A phenylalanine on a β-strand marks this binding site on an ImmA/IrrE family metallo-endopeptidase from Oscillospiraceae. Its ring lies among hydrophobic side chains from neighboring strands and a helix, facing a 94-residue helical minibinder. All structures and binding effects here, however plausible, are computed rather than measured.

Target: MNEIEKLAHRITARFQSNSPFCLCDRMGVQVQRLDLPEQVRGFCFRTESGKPIIVLKETLSKTESGYCCAHELGHLLLHPGLNAQVIADLTNLCAPRYEREADFFAACLLIDPNFEEWSLTYNPLTQEQIALLSGLPRRVVGLRFEK

Starting binder: MKKSLKDKSKDKSEKEKEVFESFKEYVKKLLKILKKFLKKNKKTLSKKEKKIAKKLKKVFKKILSADVKEFKDVVKEFVISKDLIGLNPIYDNN

Modelled complex:
């Protein structure tokens, strides 16, 4: 948890942006919009040469695209490769942990750089307001503030 | 010369094909790793773990034999039957 937060802050600082699309451009991540099934908002993988690709559902709104892009970027940075340990984790039903980690990364990326400013602007700054400002689902905002 | 809506549709279809082929190469690597994992851990895996691993193996083989027109269907299979990397709307939307 601390490590994911540190990573998000390091990425924001290094590339001087918390915009997922700007970060992808600066980090060499190819973002491709395609027709995807109703249940799939996005996914990611690396090509044979190692090039990271994020595929997003082409019908996503601008707000939804930002969240989904940040979520998939989290996967690329936190879950970078396949090895025997990753396969073992998947066969032990650890997938909810991987999804939670990607969502936590997205939340840190999209909330933390603006949190102080939002706190000065809105009184009260509720989790509902943070969801609207960050473009994150309310559930993911809640995840950022859980212990 | 201006690009027509049909030319933009062709460009999009070509990008979809390129992404699909790159994805199949990625899945090919996943299948190799999974087969090696199953071979090494044959005696130590539980029944549940073996069932999940065999299900994943079937999904990867289906993707590798698929045509680009089946891309949406195999992506759905990949994302939903996985507990792999990616968003799973069925678990998140309940």
């Amino acid at each position: 948890m601390n490590e994911i937060e540190k990573l998000a802050h390091r990425i924001t600082a290094r590339f001087q942006s918390n915009s997922p699309f700007c970060l992808c451009d600066r980090m060499g991540v190819q973002v491709q919009r395609l027709d995807l099934p109703e249940q799939v908002r996005g996914f990611c993988f690396r090509t044979e040469s190692g090039k990271p690709i994020i595929v997003l559902k082409e019908t996503l709104s601008k707000t939804e695209s930002g969240y989904c892009c940040a979520h998939e970027l989290g996967h690329l940075l936190l879950h970078p490769g396949l090895n025997a340990q990753v396969i073992a984790d998947l066969t032990n039903l650890c997938a909810p942990r991987y999804e939670r980690e990607a969502d936590f990364f997205a939340a840190c990326l999209l909330i933390d750089p603006n949190f102080e400013e939002w706190s000065l602007t809105y009184n009260p700054l509720t989790q509902e307001q943070i969801a609207l400002l960050s473009g994150l689902p309310r559930r993911v905002v809640g995840l950022r503030f859980e212990k | 010369m201006k690009k027509s809506l049909k030319d933009k549709s062709k460009d999009k279809s070509e990008k979809e094909k390129e992404v699909f082929e790159s994805f199949k190469e990625y899945v090919k690597k996943l299948l190799k790793i999974l087969k090696k994992f199953l071979k090494k851990n044959k005696k130590t895996l539980s029944k549940k773990e073996k069932k999940i691993a065999k299900k994943l193996k079937k999904v990867f083989k289906k993707i590798l034999s698929a045509d680009v027109k089946e891309f949406k269907d195999v992506v759905k299979e990949f994302v939903i039957s996985k507990d792999l990397i990616g968003l799973n709307p069925i678990y998140d939307n309940n």

Each step mutates the binder's running best, and only improvements carry forward.

## Step 1: Lys29 and Leu87

Binder Lys29, in helix 1, rests against target Glu48 and hydrogen-bonds to its backbone; loop residue Leu87 has no stable contact. Predict the consequence of Lys29→Met with Leu87→Ala for target engagement.

Prediction: Probably weaker engagement. Neither new residue holds a contact, and the binder shifts. Methionine's side chain cannot donate that hydrogen bond, a possible cause, though the mutations are not separated.

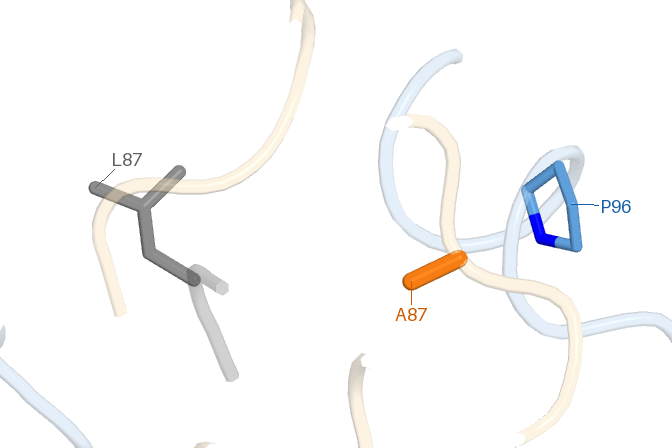
Leu87→Ala near target Pro96, with the old binder overlaid on the new pose, the old side chain gray, the new orange and the target blue. Only one of the repeated predictions is pictured each time, with dashes for its possible hydrogen bonds; a bond that most other predictions lack is treated as absent in the text.

## Step 2: Pro89

Binder Pro89 sits in a loop without a lasting target contact. Does the Pro89→Asn variant retain less affinity than the running best?

Prediction: No, its computed affinity is about the same. Asparagine finds no partner either, which probably explains the indifference.

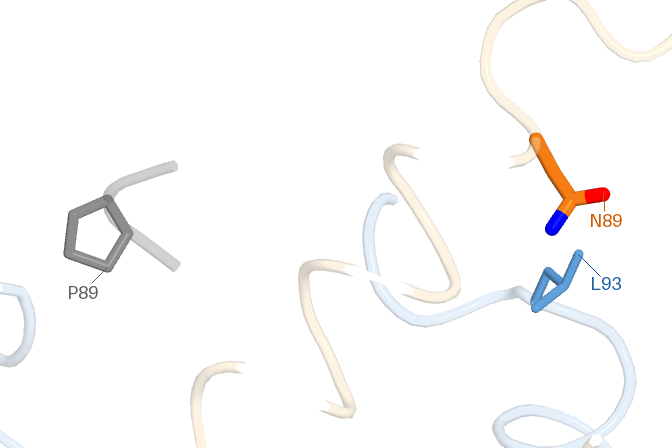
Pro89→Asn, overlaid near target Leu93.

## Step 3: Val19 and Leu84

Binder Val19, in helix 1, nestles among target Gln32, Leu34 and Phe45; loop residue Leu84 has no regular partner. Does binding survive Val19→Trp with Leu84→Val intact?

Prediction: No, modelled binding weakens greatly, and the binder cannot be placed reliably. Tryptophan may be too bulky for valine's niche, although the loop mutation could contribute.

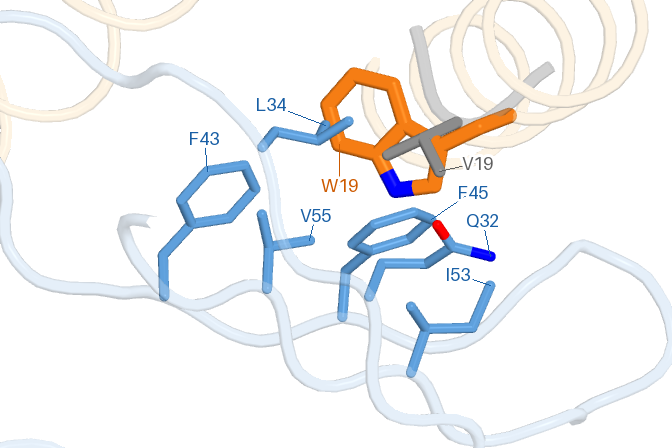
Val19→Trp among target Gln32, Leu34, Phe43 and Phe45.

## Step 4: Asp83

Binder Asp83, in a loop, grazes target Ala95. May I ask whether Asp83→Asn is bad news for binding?

Prediction: No, it is good news for predicted binding, and the mutation is kept. Asparagine lightly touches target Ala95 and Pro96. Removing a charge beside these nonpolar residues may help, but such faint contacts explain little.

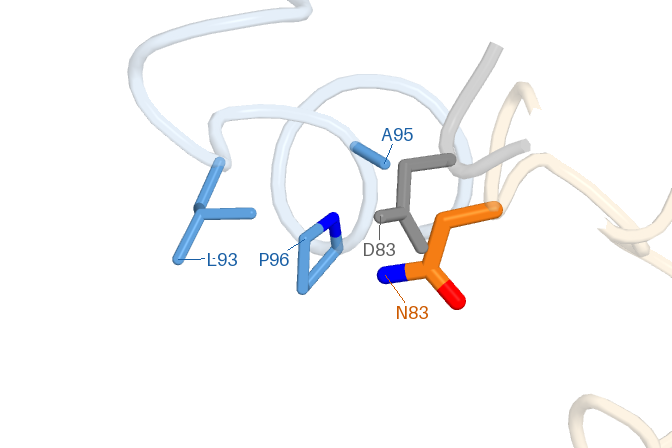
Asp83→Asn near target Leu93, Ala95 and Pro96.

## Step 5: Leu84 and Leu87

In the binder's loop, Leu84 now leans on target Leu90 and Ala95, while Leu87 brushes target Glu99. Could you tell me whether Leu84→Val with Leu87→Gly loses or gains affinity?

Prediction: Neither gain nor loss is expected. Valine skims target Leu93 and Ala95, and glycine keeps no contact. Both leucines seem dispensable, making tryptophan the likelier culprit in step 3.

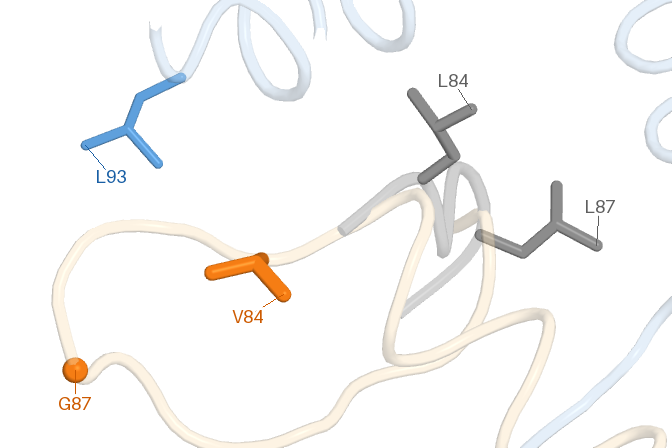
Leu84→Val and Leu87→Gly, overlaid near target Leu93.

## Step 6: Ile33

Binder Ile33, in helix 1, lies against target Leu82, Asn83 and Ile87. Would Ile33→Leu likely compromise the binder's hold?

Prediction: Unlikely; the modelled hold stays about the same. The binder shifts, and leucine meets only target Leu82. A similarly sized hydrophobic side chain apparently suffices.

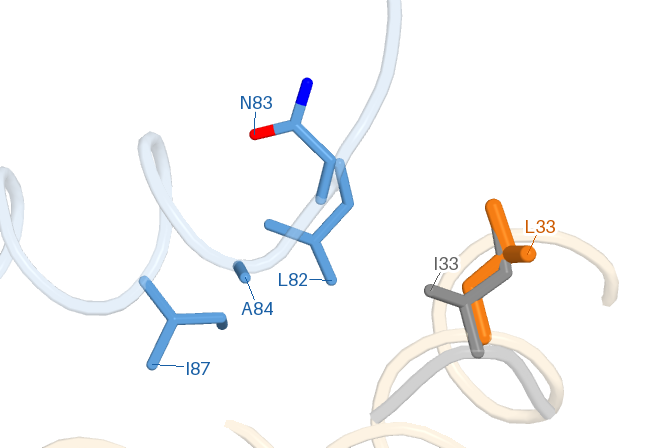
Ile33→Leu beside target Leu82, Asn83 and Ile87.

## Step 7: Glu16 and Ser22

In binder helix 1, Glu16 contacts target Leu34, and Ser22 contacts target Phe45. Predict the consequence of Glu16→Thr with Ser22→Asp for target engagement.

Prediction: Probably stronger engagement, so both are kept. Threonine only grazes target Leu34, while aspartate reaches target Phe45 and Thr47. The binder moves, its Phe71 exchanging target Phe43 for Leu36. Either the added reach or the removal of charge beside a leucine could be responsible.

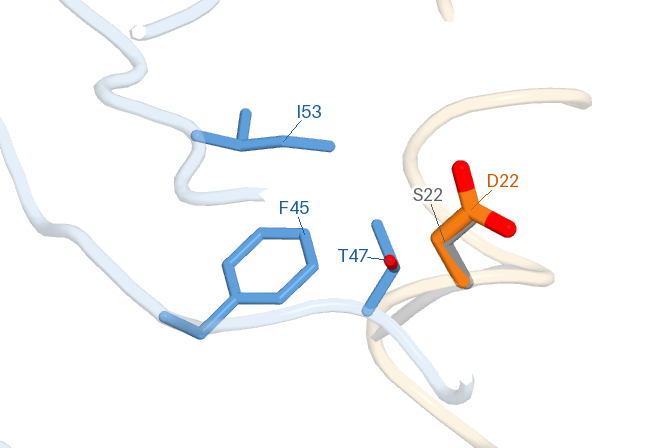
Ser22→Asp beside target Phe45, Thr47 and Ile53.

## Step 8: Tyr26

Binder Tyr26, in helix 1, presses against target Phe45 and Leu82. Does the Tyr26→Leu variant retain less affinity than the running best?

Prediction: Yes, it is predicted to retain far less. Leucine keeps target Phe45 but loses Leu82, and the binder shifts. A broad aromatic ring probably fits against the phenylalanine better than a shorter, branched side chain.

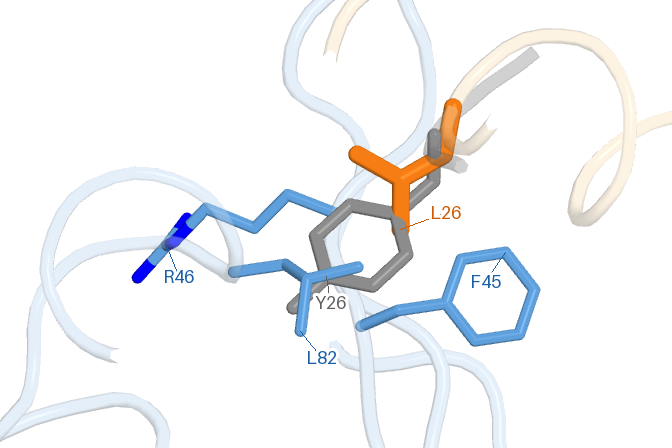
Tyr26→Leu beside target Phe45, Arg46 and Leu82.

## Step 9: Leu87

Binder loop residue Leu87 now brushes target Ala95, Tyr98 and Glu99. Does binding survive Leu87→Phe intact?

Prediction: Yes, computed binding is essentially intact. Phenylalanine skims only target Glu99, while binder Ile52 picks up target Thr91. The position seems too peripheral for size to matter much.

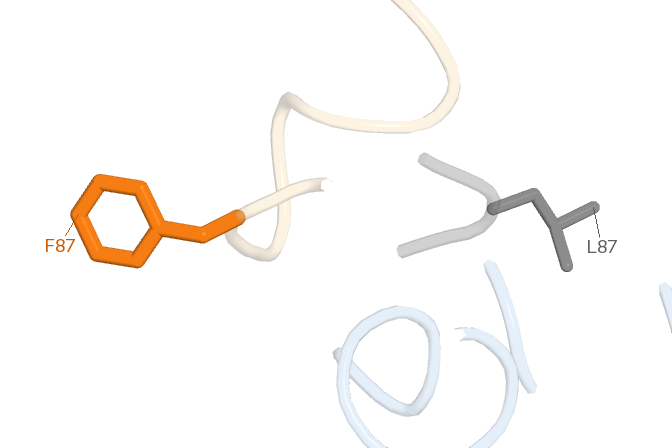
Leu87→Phe in overlay, with no target residue close enough to draw.

## Step 10: Leu30 and Phe37

In binder helix 1, Leu30 rests on target Leu82, and Phe37 on target Ile87. May I ask whether Leu30→Gln with Phe37→Trp is bad news for binding?

Prediction: No, it is good news for modelled binding, and both join the running best. Glutamine lightly touches target Leu82, Asn83 and Val86; tryptophan spans target Ile87 and Thr91. The larger ring plausibly covers more of this target helix, but neither mutation can be credited alone.

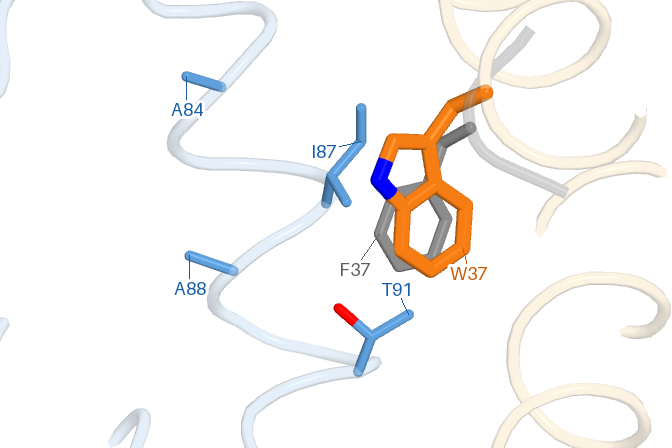
Phe37→Trp beside target Ala84, Ile87, Ala88 and Thr91.

## Step 11: Tyr26 and Asn41

Binder Tyr26 now contacts just target Phe45; Asn41, farther along helix 1, has no stable partner. Could you tell me whether Tyr26→Leu with Asn41→Asp loses or gains affinity?

Prediction: It loses predicted affinity. Leucine still meets target Phe45, aspartate stays unengaged, and binder Trp37 loses target Thr91. Given step 8, the missing ring is the likely cause.

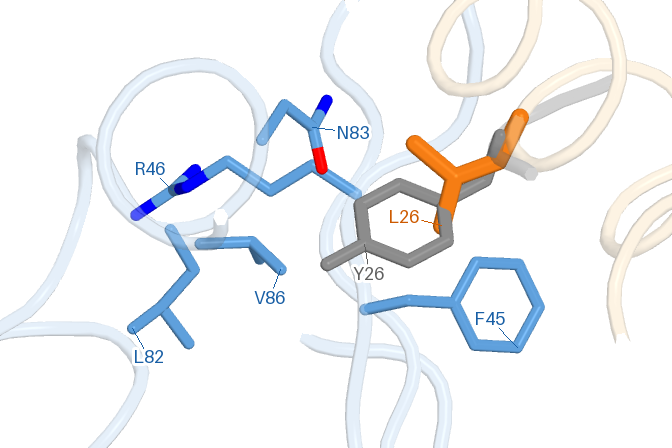
Tyr26→Leu near target Phe45, Leu82 and Val86.

## Step 12: Val79

Binder Val79, in helix 3, sits against target Val40. Would Val79→Phe likely compromise the binder's hold?

Prediction: Unlikely; the expected hold is about the same. Phenylalanine contacts target Gln39 and Val40. The binder shifts, and its Leu34, Trp37 and Val75 gain target Ile87, Ala84 and Val40, respectively. The contacts do not explain why this brings no benefit.

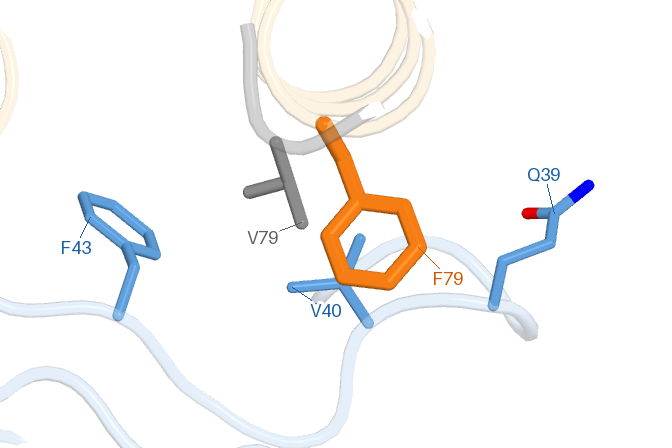
Val79→Phe beside target Gln39, Val40 and Phe43.

## Step 13: Val79 and Pro89

Binder Val79 still rests on target Val40, and the binder's loop residue Pro89 remains unengaged. Predict the consequence of Val79→Phe with Pro89→Asn for target engagement.

Prediction: Probably no change in engagement. Phenylalanine again adds target Gln39, asparagine grazes target Glu99, and binder Val75 gains target Val40. Two individually neutral mutations show no sign of cooperating.

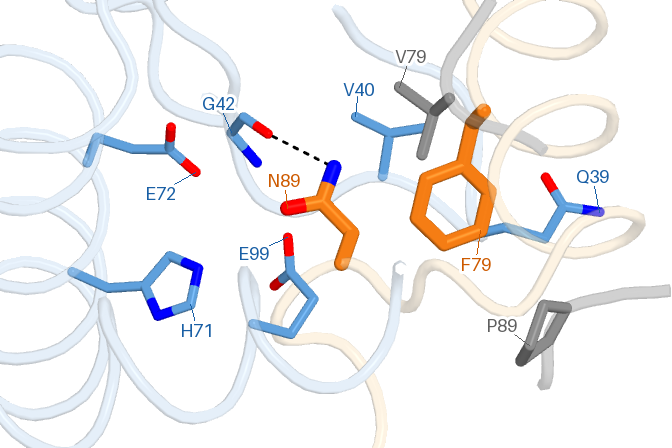
Pro89→Asn and Val79→Phe, overlaid near target Gln39, Val40 and Glu99.

## Step 14: Tyr26 and Glu49

Binder Tyr26 lies against target Phe45, while Glu49, in binder helix 2, brushes target Thr91. Does the variant with Tyr26→Leu and Glu49→Leu retain less affinity than the running best?

Prediction: Yes, its computed affinity is far lower. The binder shifts; its Leu26 keeps target Phe45, its Leu49 meets target Leu90, and its Val75 gains target Val40. The new hydrophobic contacts apparently cannot replace the ring.

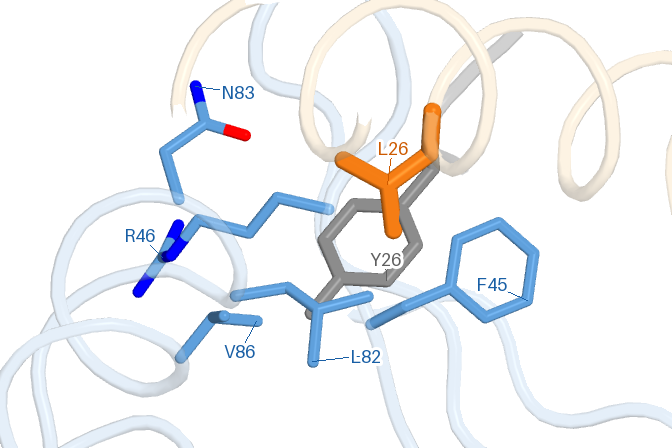
Tyr26→Leu near target Phe45, Arg46 and Leu82.

## Step 15: Lys8 and Lys76

Binder Lys8, in helix 1, has no lasting contact; Lys76, in helix 3, lies along target Pro37 and Gln39. Does binding survive Lys8→Leu with Lys76→Gly intact?

Prediction: Yes, predicted binding is about unchanged. Leucine finds no partner, and glycine only skims target Pro37, Gln39 and Val40. The lysine's packing on this target loop probably contributes little.

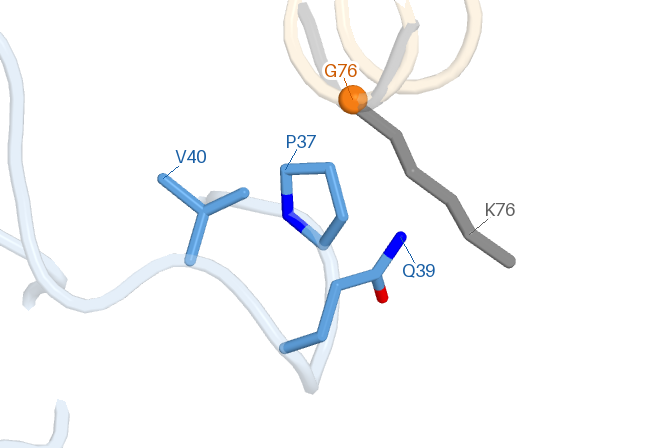
Lys76→Gly beside target Pro37, Gln39 and Val40.

## Step 16: Ile52 and Tyr91

Binder Ile52, in helix 2, contacts target Leu90; the binder's loop residue Tyr91 has no regular partner. May I ask whether Ile52→Arg with Tyr91→Met is bad news for binding?

Prediction: No, neither good nor bad for modelled binding. Arginine lies against target Thr91 and Leu93 and hydrogen-bonds to the former's backbone, while methionine reaches target Gln39. Binder Leu34 and Trp37 gain target Ile87 and Ala84, respectively. The cost of immobilizing arginine and stripping its water may offset these additions.

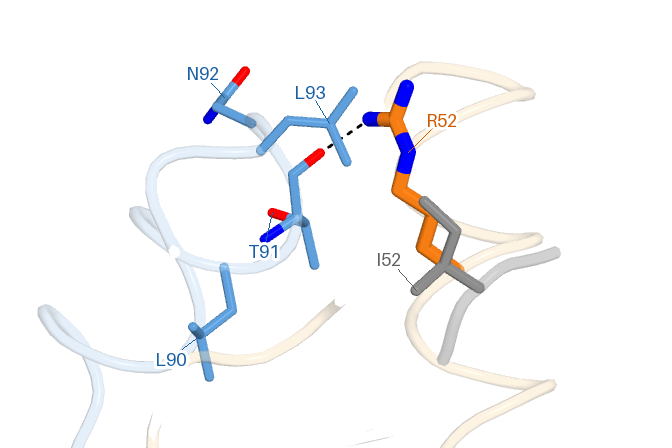
Ile52→Arg beside target Leu90, Thr91 and Leu93.

## What this target wants

The overall best design comes from step 10. It carries Glu16→Thr, Ser22→Asp, Leu30→Gln, Phe37→Trp and Asp83→Asn, and is predicted to bind far better than the start, with a confidently modelled interface.

Final binder: MKKSLKDKSKDKSEKTKEVFEDFKEYVKKQLKILKKWLKKNKKTLSKKEKKIAKKLKKVFKKILSADVKEFKDVVKEFVISKNLIGLNPIYDNN

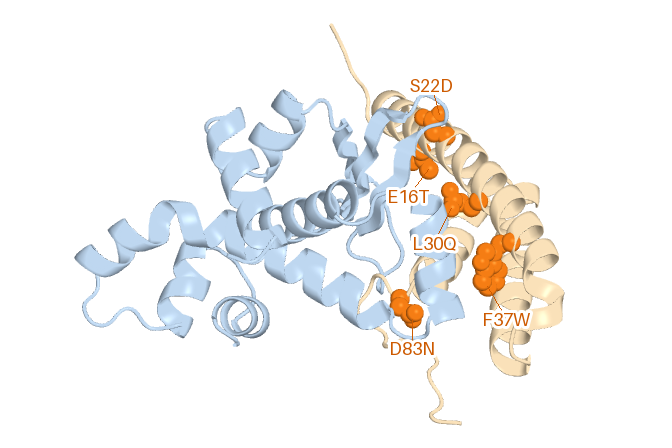
The final complex, with the target pale blue, the binder pale orange and the mutated side chains as orange spheres.

The predictions favor a binder whose helix 1 surrounds target Phe45 with Val19, Asp22, Phe23 and Tyr26. Tyrosine at position 26 has the clearest support, since every variant with leucine there fares worse. Position 19 probably needs to stay compact.

They also favor binder Thr16 with Asp22 beside the target's strands, and Gln30 with the large aromatic Trp37 along its helix, each supported only as a pair. At binder position 83, neutral asparagine beats aspartate on its own. In helix 3, binder Phe71 and Val75 supply hydrophobic packing and Lys72 forms a salt bridge with target Asp35, though none is tested by mutation.

The predictions argue against losing the ring at binder position 26 and, less certainly, against tryptophan at 19 or methionine at 29. Substitutions at binder positions 33, 52, 76, 79 and 89 make little difference, even when they add contacts.